# Nanobody variants against a DUF2249 domain-containing protein

The target is a DUF2249 domain-containing protein.

Target sequence: MTPISLHVNDATVPFVTYTHDGIEYIEFDTSMCVPPEPMVNAMLALELLDAPHKKVVMMNHRSPVGLLAKIDGFYDIEVIELEGAKLKLIFSYKEGMSDNVDLSQKHCAG

Starting nanobody sequence: EVQLLESGGGEVQPGGSLRLSCAASGFSLDDAVMSWYRQAPGKQREWVSTIEFDGDTSYAESVKGRFTISRDNAKNTLYLQMSSLRAEDTAVYYCAAFVLNERIIKMTPYWGQGTLVTVKP

All structures and binding changes described here are computed predictions, not measurements.

## 1. F53Y

Q: The binder's F53, in CDR2, rests against target residues M39, G66, L67 and K70. Does the F53Y variant improve binding?

A: No, predicted binding is neither better nor worse, so the starting design remains the running best. Tyrosine touches the same residues, suggesting that the ring does the work and the hydroxyl adds little.

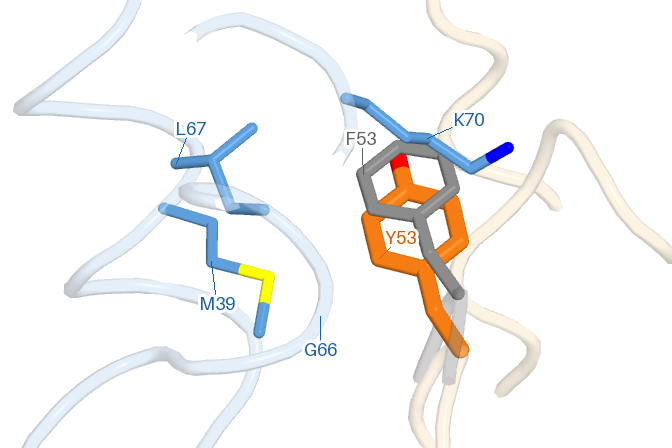
F53Y with target residues M39, G66, L67 and K70, showing the old side chain in gray, the new one in orange and the target's residues in blue. Here and below, any dashes link polar atoms that lie close in one sampled model; the text counts only contacts that most of the models share.

## 2. I105L

Q: I105, in CDR3, contacts the target's M43, F74 and Y75. How should I105L rank against the running best?

A: Above it in predicted binding, and the substitution is carried forward. L105 keeps F74 and Y75 but trades M43 for the target's V101, while the binder's V33 gains contact with target P36. Leucine branches farther from the backbone than isoleucine, which may suit the shape of this hydrophobic patch.

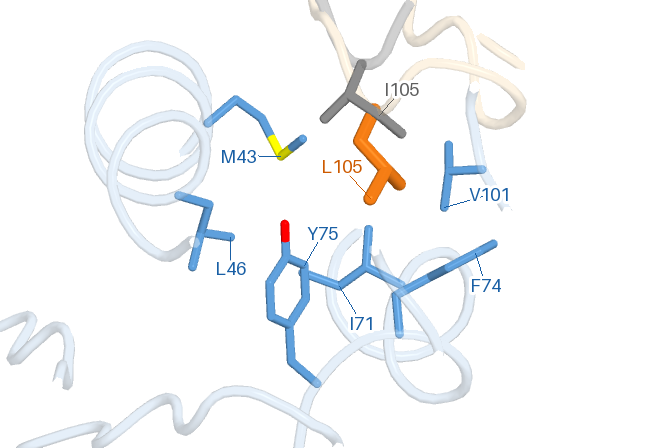
I105L among target residues including M43, F74, Y75 and V101.

## 3. D31V

Q: D31, in CDR1, forms a salt bridge with the target's K70. Does D31V damage the interface?

A: Yes, binding is predicted to suffer badly, and D31 stays. Valine makes no lasting contact with the target. The binder's E52 also loses its salt bridge to target R62, and its E102 stops packing against K70. The charge pair at D31 probably helps position the wider interface.

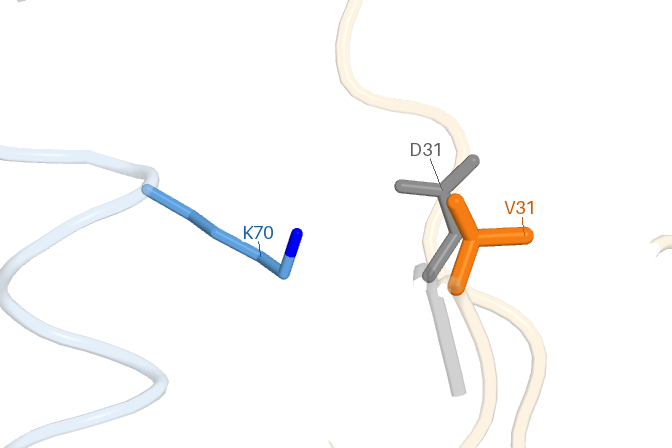
D31V beside the target's K70.

## 4. F53Y

Q: With L105 now in the binder, F53 still lies against the target's M39, G66, L67 and K70. What is F53Y likely to do in this setting?

A: Likely nothing, according to the prediction, so F53 is retained. Y53 keeps G66, L67 and K70 but no longer contacts M39. The site seems to accept either ring despite small differences in fit.

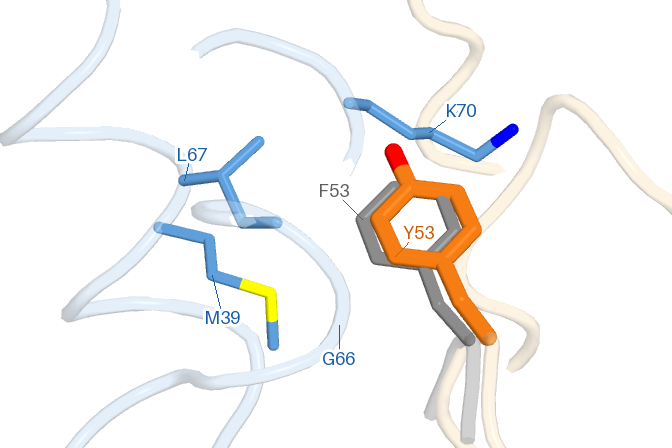
F53Y in the L105 design, with target residues M39, G66, L67 and K70.

## 5. L105F

Q: The binder's L105 sits against the target's F74, Y75 and V101. Is there any binding penalty from L105F?

A: Yes, a large predicted penalty, and leucine stays. The variant cannot be placed on the target with confidence, so its contacts are unknown. Aromatic neighbors might seem to invite another ring, but this patch probably has room only for something about the size of leucine or isoleucine.

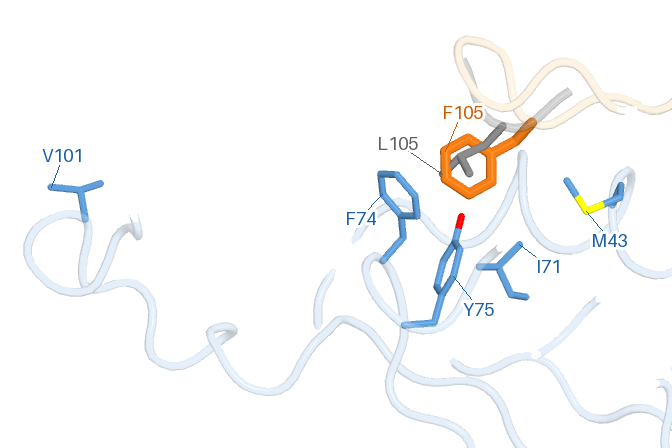
L105F with target residues M43, I71, F74, Y75 and V101.

## 6. K106G

Q: K106, in CDR3, only grazes the target's M43 and E47. Is K106G an upgrade?

A: No, it is a steep downgrade in predicted binding, and K106 is kept. No reliable bound arrangement emerges, and lysine's faint contacts do not explain so large a loss. Glycine may loosen the loop that presents the binder's L105 and M107, or the positive charge near E47 may matter.

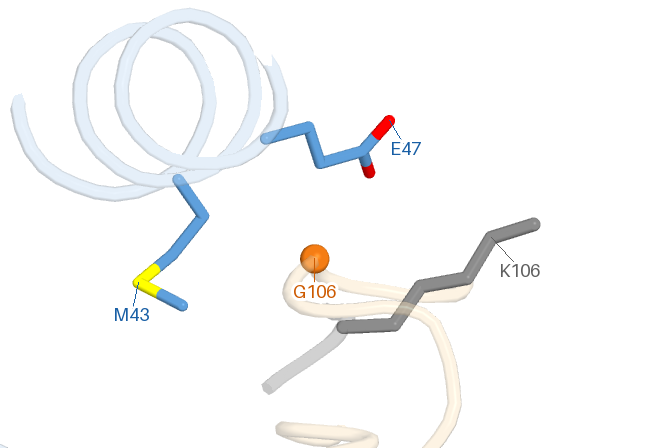
K106G laid onto the earlier design's pose, with target residues M43 and E47.

## 7. E102Y

Q: E102, in CDR3, lies along the target's K70 and forms a salt bridge with it. Does E102Y represent an improvement?

A: No, computed binding is about the same, and the running best stands. Y102 still leans on K70, with a hydrogen bond replacing the salt bridge. A negative charge therefore appears unnecessary at this position.

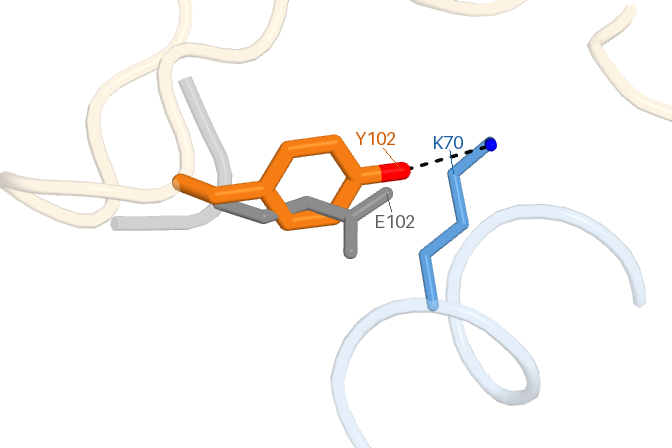
E102Y next to the target's K70.

## 8. E52N

Q: E52, in CDR2, touches the target's P35 and M39 and forms a salt bridge with its R62. Where does E52N rank against the running best?

A: Far below it in predicted binding, so E52 remains. N52 holds only M39, and a new contact between the binder's W47 and P35 does not compensate. Asparagine is both shorter and neutral, so lost reach, lost charge or both could be responsible.

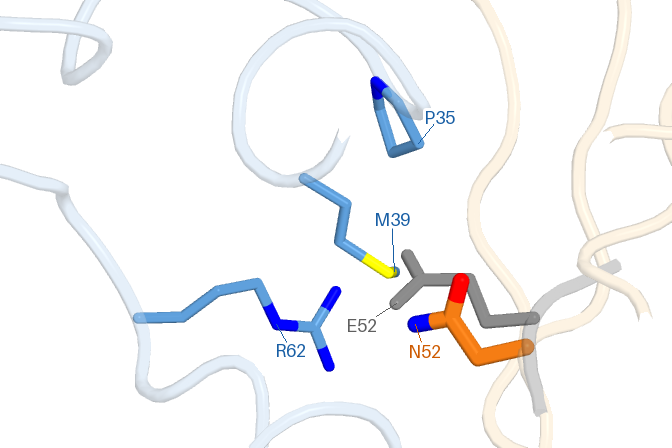
E52N with target residues P35, M39 and R62.

## 9. D56E

Q: D56, in CDR2, also forms a salt bridge with the target's R62. Does D56E harm the interface?

A: No, binding is expected to hold, and the running best is unchanged. The longer E56 keeps the charge but only brushes R62. Since the bridge disappears at no evident cost, it probably contributes little.

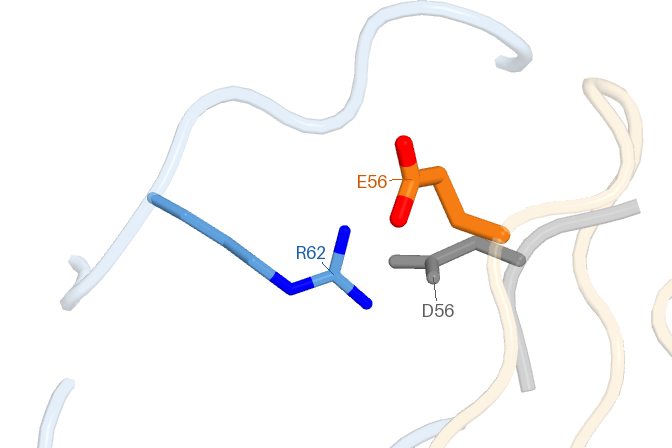
D56E beside the target's R62.

## 10. S58Y

Q: S58, in CDR2, contacts the target's P35. What is S58Y likely to do to binding?

A: Little or nothing is predicted, and the substitution is not kept. Y58 retains P35 and reaches target R62, packing against it and forming a hydrogen bond. The binder's W47 gains contact with P35, while its D56 loses the bridge to R62. Extra contacts here do not seem to make a better interface.

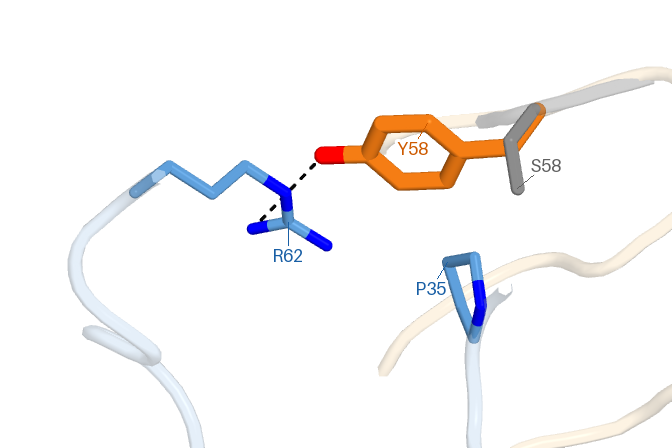
S58Y with target residues P35 and R62.

## 11. F98L

Q: F98, in CDR3, presses against the target's P36 and V40. Does F98L carry a binding penalty?

A: Yes, a heavy one in the prediction, so F98 stays. The modelled complex is too uncertain to show new contacts. Leucine is still hydrophobic, but it may be too small to replace the broad, flat ring.

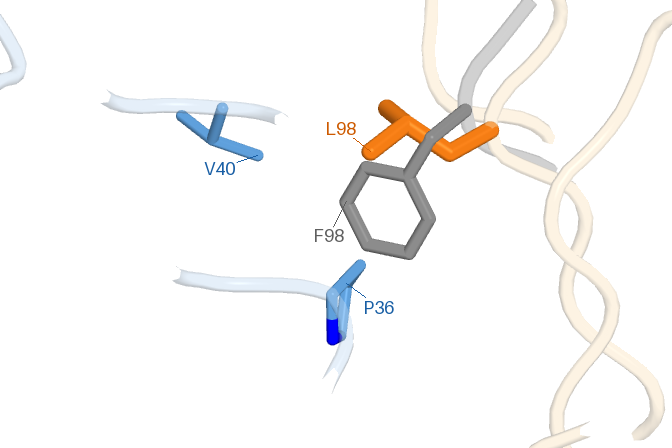
F98L with target residues P36 and V40.

## 12. F53M

Q: The ring of the binder's F53 spans the target's M39, G66, L67 and K70. Is F53M an upgrade?

A: No, it is a major predicted downgrade, and F53 is kept. The variant finds no convincing position on the target. Given that tyrosine is tolerated, the site probably needs a rigid ring to lie against the helix at G66, a role that flexible methionine would fill poorly.

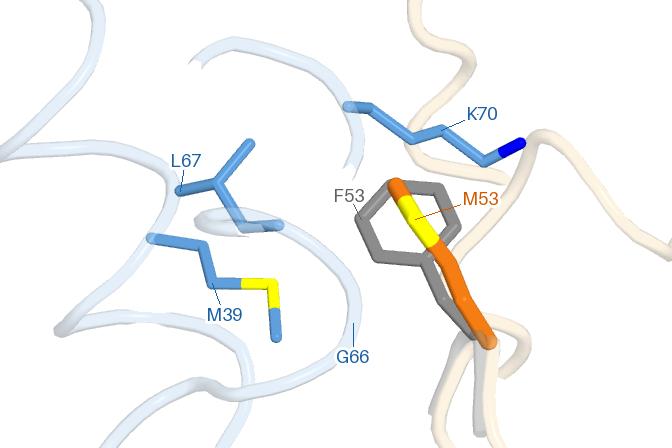
F53M among target residues M39, G66, L67 and K70.

## 13. F98W

Q: Return to the binder's F98, which covers the target's P36 and V40. Does F98W improve binding?

A: No, it is a predicted regression, though milder than F98L, and phenylalanine stays. W98 keeps both contacts, but the binder's L100 loses target M43 and its M107 loses target V40. The larger ring may displace its CDR3 neighbors, making phenylalanine the best fit among the side chains tried.

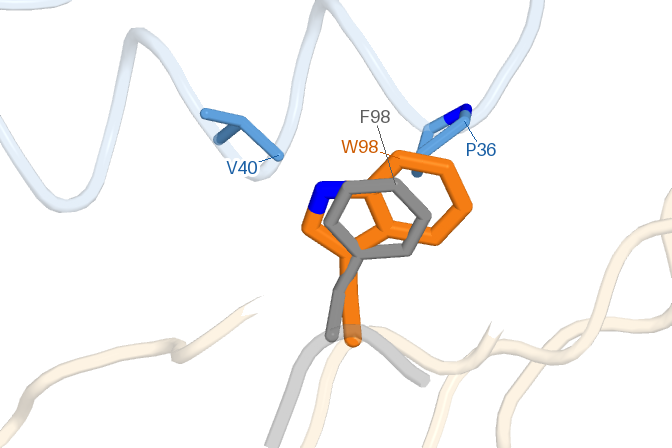
F98W with target residues P36 and V40.

## 14. D30T

Q: D30, in CDR1, forms a hydrogen bond to the target's K70 through its own backbone. How should D30T be ranked against the running best?

A: Level with it in computed binding, so nothing is carried forward. T30 makes the same bond, which plausibly explains why the side chain matters little. The binder's D56 loses its bridge to target R62, again without apparent cost.

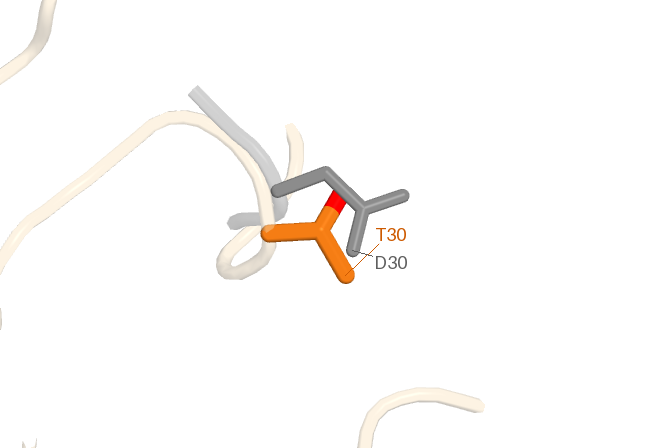
D30T, with no target residue close enough to be drawn.

## 15. L100M

Q: L100, in CDR3, nestles against the target's M43 and K70. Does L100M damage the interface?

A: Yes, predicted binding suffers greatly, and L100 remains. M100 reaches the same residues, but other binder contacts vanish: V33 with target P36, E52 with target M39, and F98 with target V40. The longer, unbranched side chain may shift how the whole binder sits.

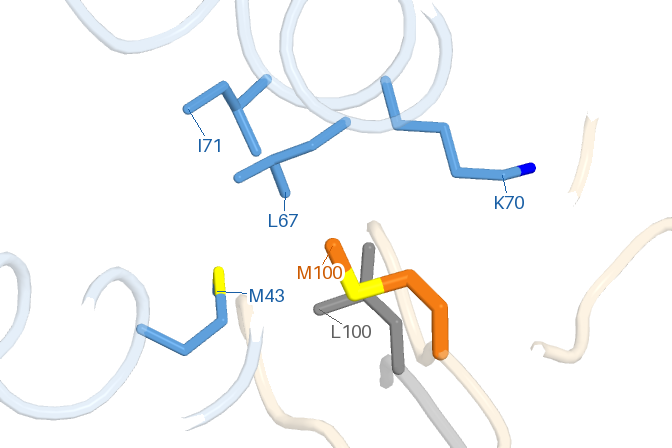
L100M with target residues M43, L67, K70 and I71.

## 16. D56V

Q: In the running best, the binder's D56 still has its salt bridge to the target's R62. What is D56V likely to do to binding?

A: It is predicted to enhance it, and D56V joins I105L in the running best. V56 makes only glancing contact with R62, so the contacts do not explain the gain. With the binder's E52 already paired to R62, another acid nearby may bring more repulsion or desolvation cost than benefit.

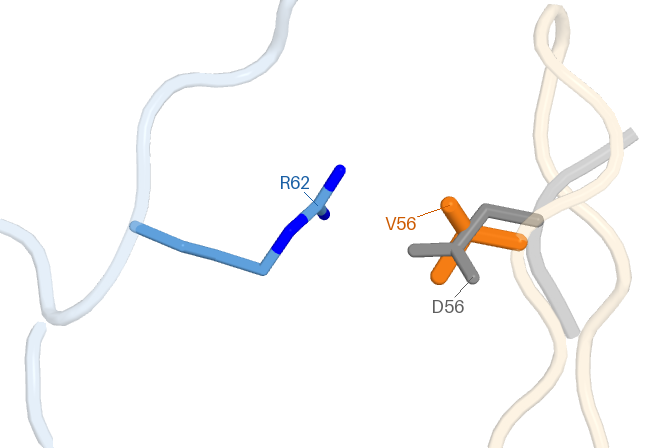
D56V beside the target's R62.

## 17. E102L

Q: The binder's E102 still meets the target's K70 through packing and a salt bridge. Is there any penalty from E102L?

A: None; the prediction shows a bonus, and this variant becomes the running best. L102 only skims the target's K70, I71 and F74, which leaves the reason uncertain. The binder's D31 already pairs with K70, and leucine may suit this largely hydrophobic edge better than glutamate or the bulkier, more polar tyrosine.

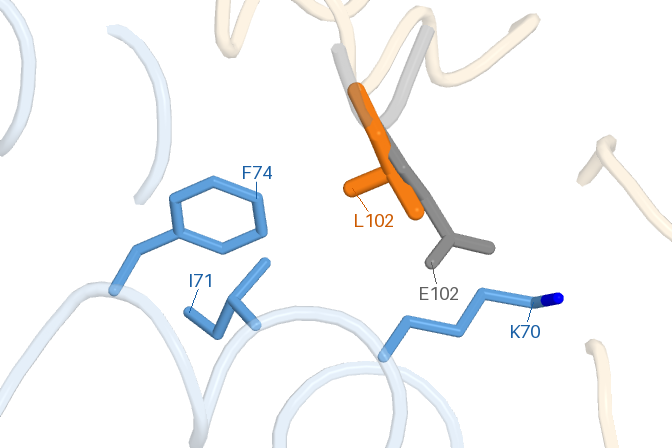
E102L with target residues K70, I71 and F74.

## 18. T50M

Q: T50, in CDR2, rests on the target's P35 and forms a hydrogen bond to its backbone. Is T50M an upgrade?

A: No, it is a severe downgrade in modelled binding, and T50 stays. M50 touches target P35 and P36 but lacks the hydroxyl for that bond. The binder's W47 gains packing against P35 yet loses its own hydrogen bond to that backbone. Binder V33 also parts from P36, and binder M107 from target V40. The added bulk probably pushes this target loop out of its close fit.

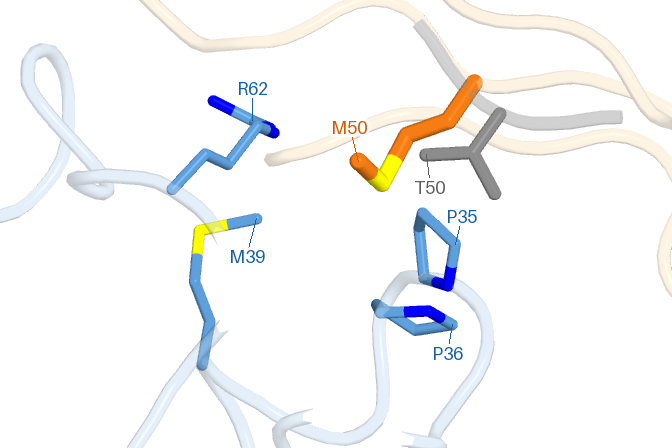
T50M with target residues P35, P36, M39 and R62.

## What this target wants from a binder

The best design overall carries I105L, D56V and E102L. Its predicted binding is far better than that of the start, and its interface is modelled with confidence.

Final sequence: EVQLLESGGGEVQPGGSLRLSCAASGFSLDDAVMSWYRQAPGKQREWVSTIEFDGVTSYAESVKGRFTISRDNAKNTLYLQMSSLRAEDTAVYYCAAFVLNLRILKMTPYWGQGTLVTVKP

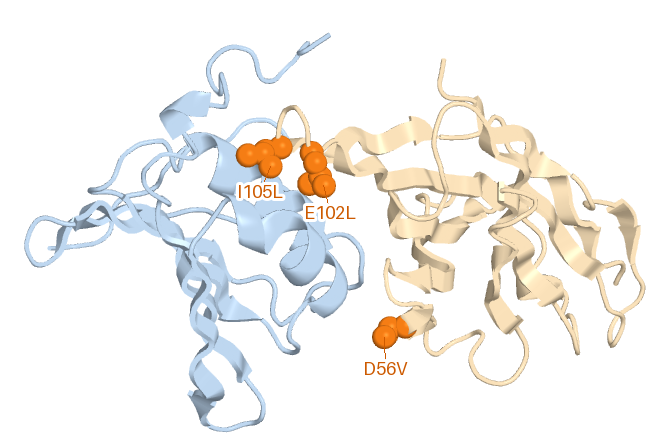
The final complex, with the target in pale blue, the binder in pale orange and the side chains changed by D56V, E102L and I105L as orange spheres.

The predictions favor closely fitted hydrophobic side chains across the target's helices. On the binder, that means phenylalanine or tyrosine at 53 over target G66 and L67, phenylalanine at 98 on target P36 and V40, leucine at 100 against target M43 and K70, and leucine at 105 beside target F74 and Y75. The binder's V33 and M107 add packing around target M39, though neither is varied here.

They also favor selected polar partners: binder D31 for target K70, binder E52 for target R62, and the small T50, which joins framework W47 in bonding to the target's backbone at P35. The other acids facing those charges are dispensable, with valine preferred at binder position 56 and leucine at 102. Binder positions 30 and 58 tolerate the substitutions tried.

The predictions argue against removing the binder's acids at 31 and 52, adding bulk at 50, 98 or 105, giving up the rings at 53 and 98, or placing methionine at 100 or glycine at 106.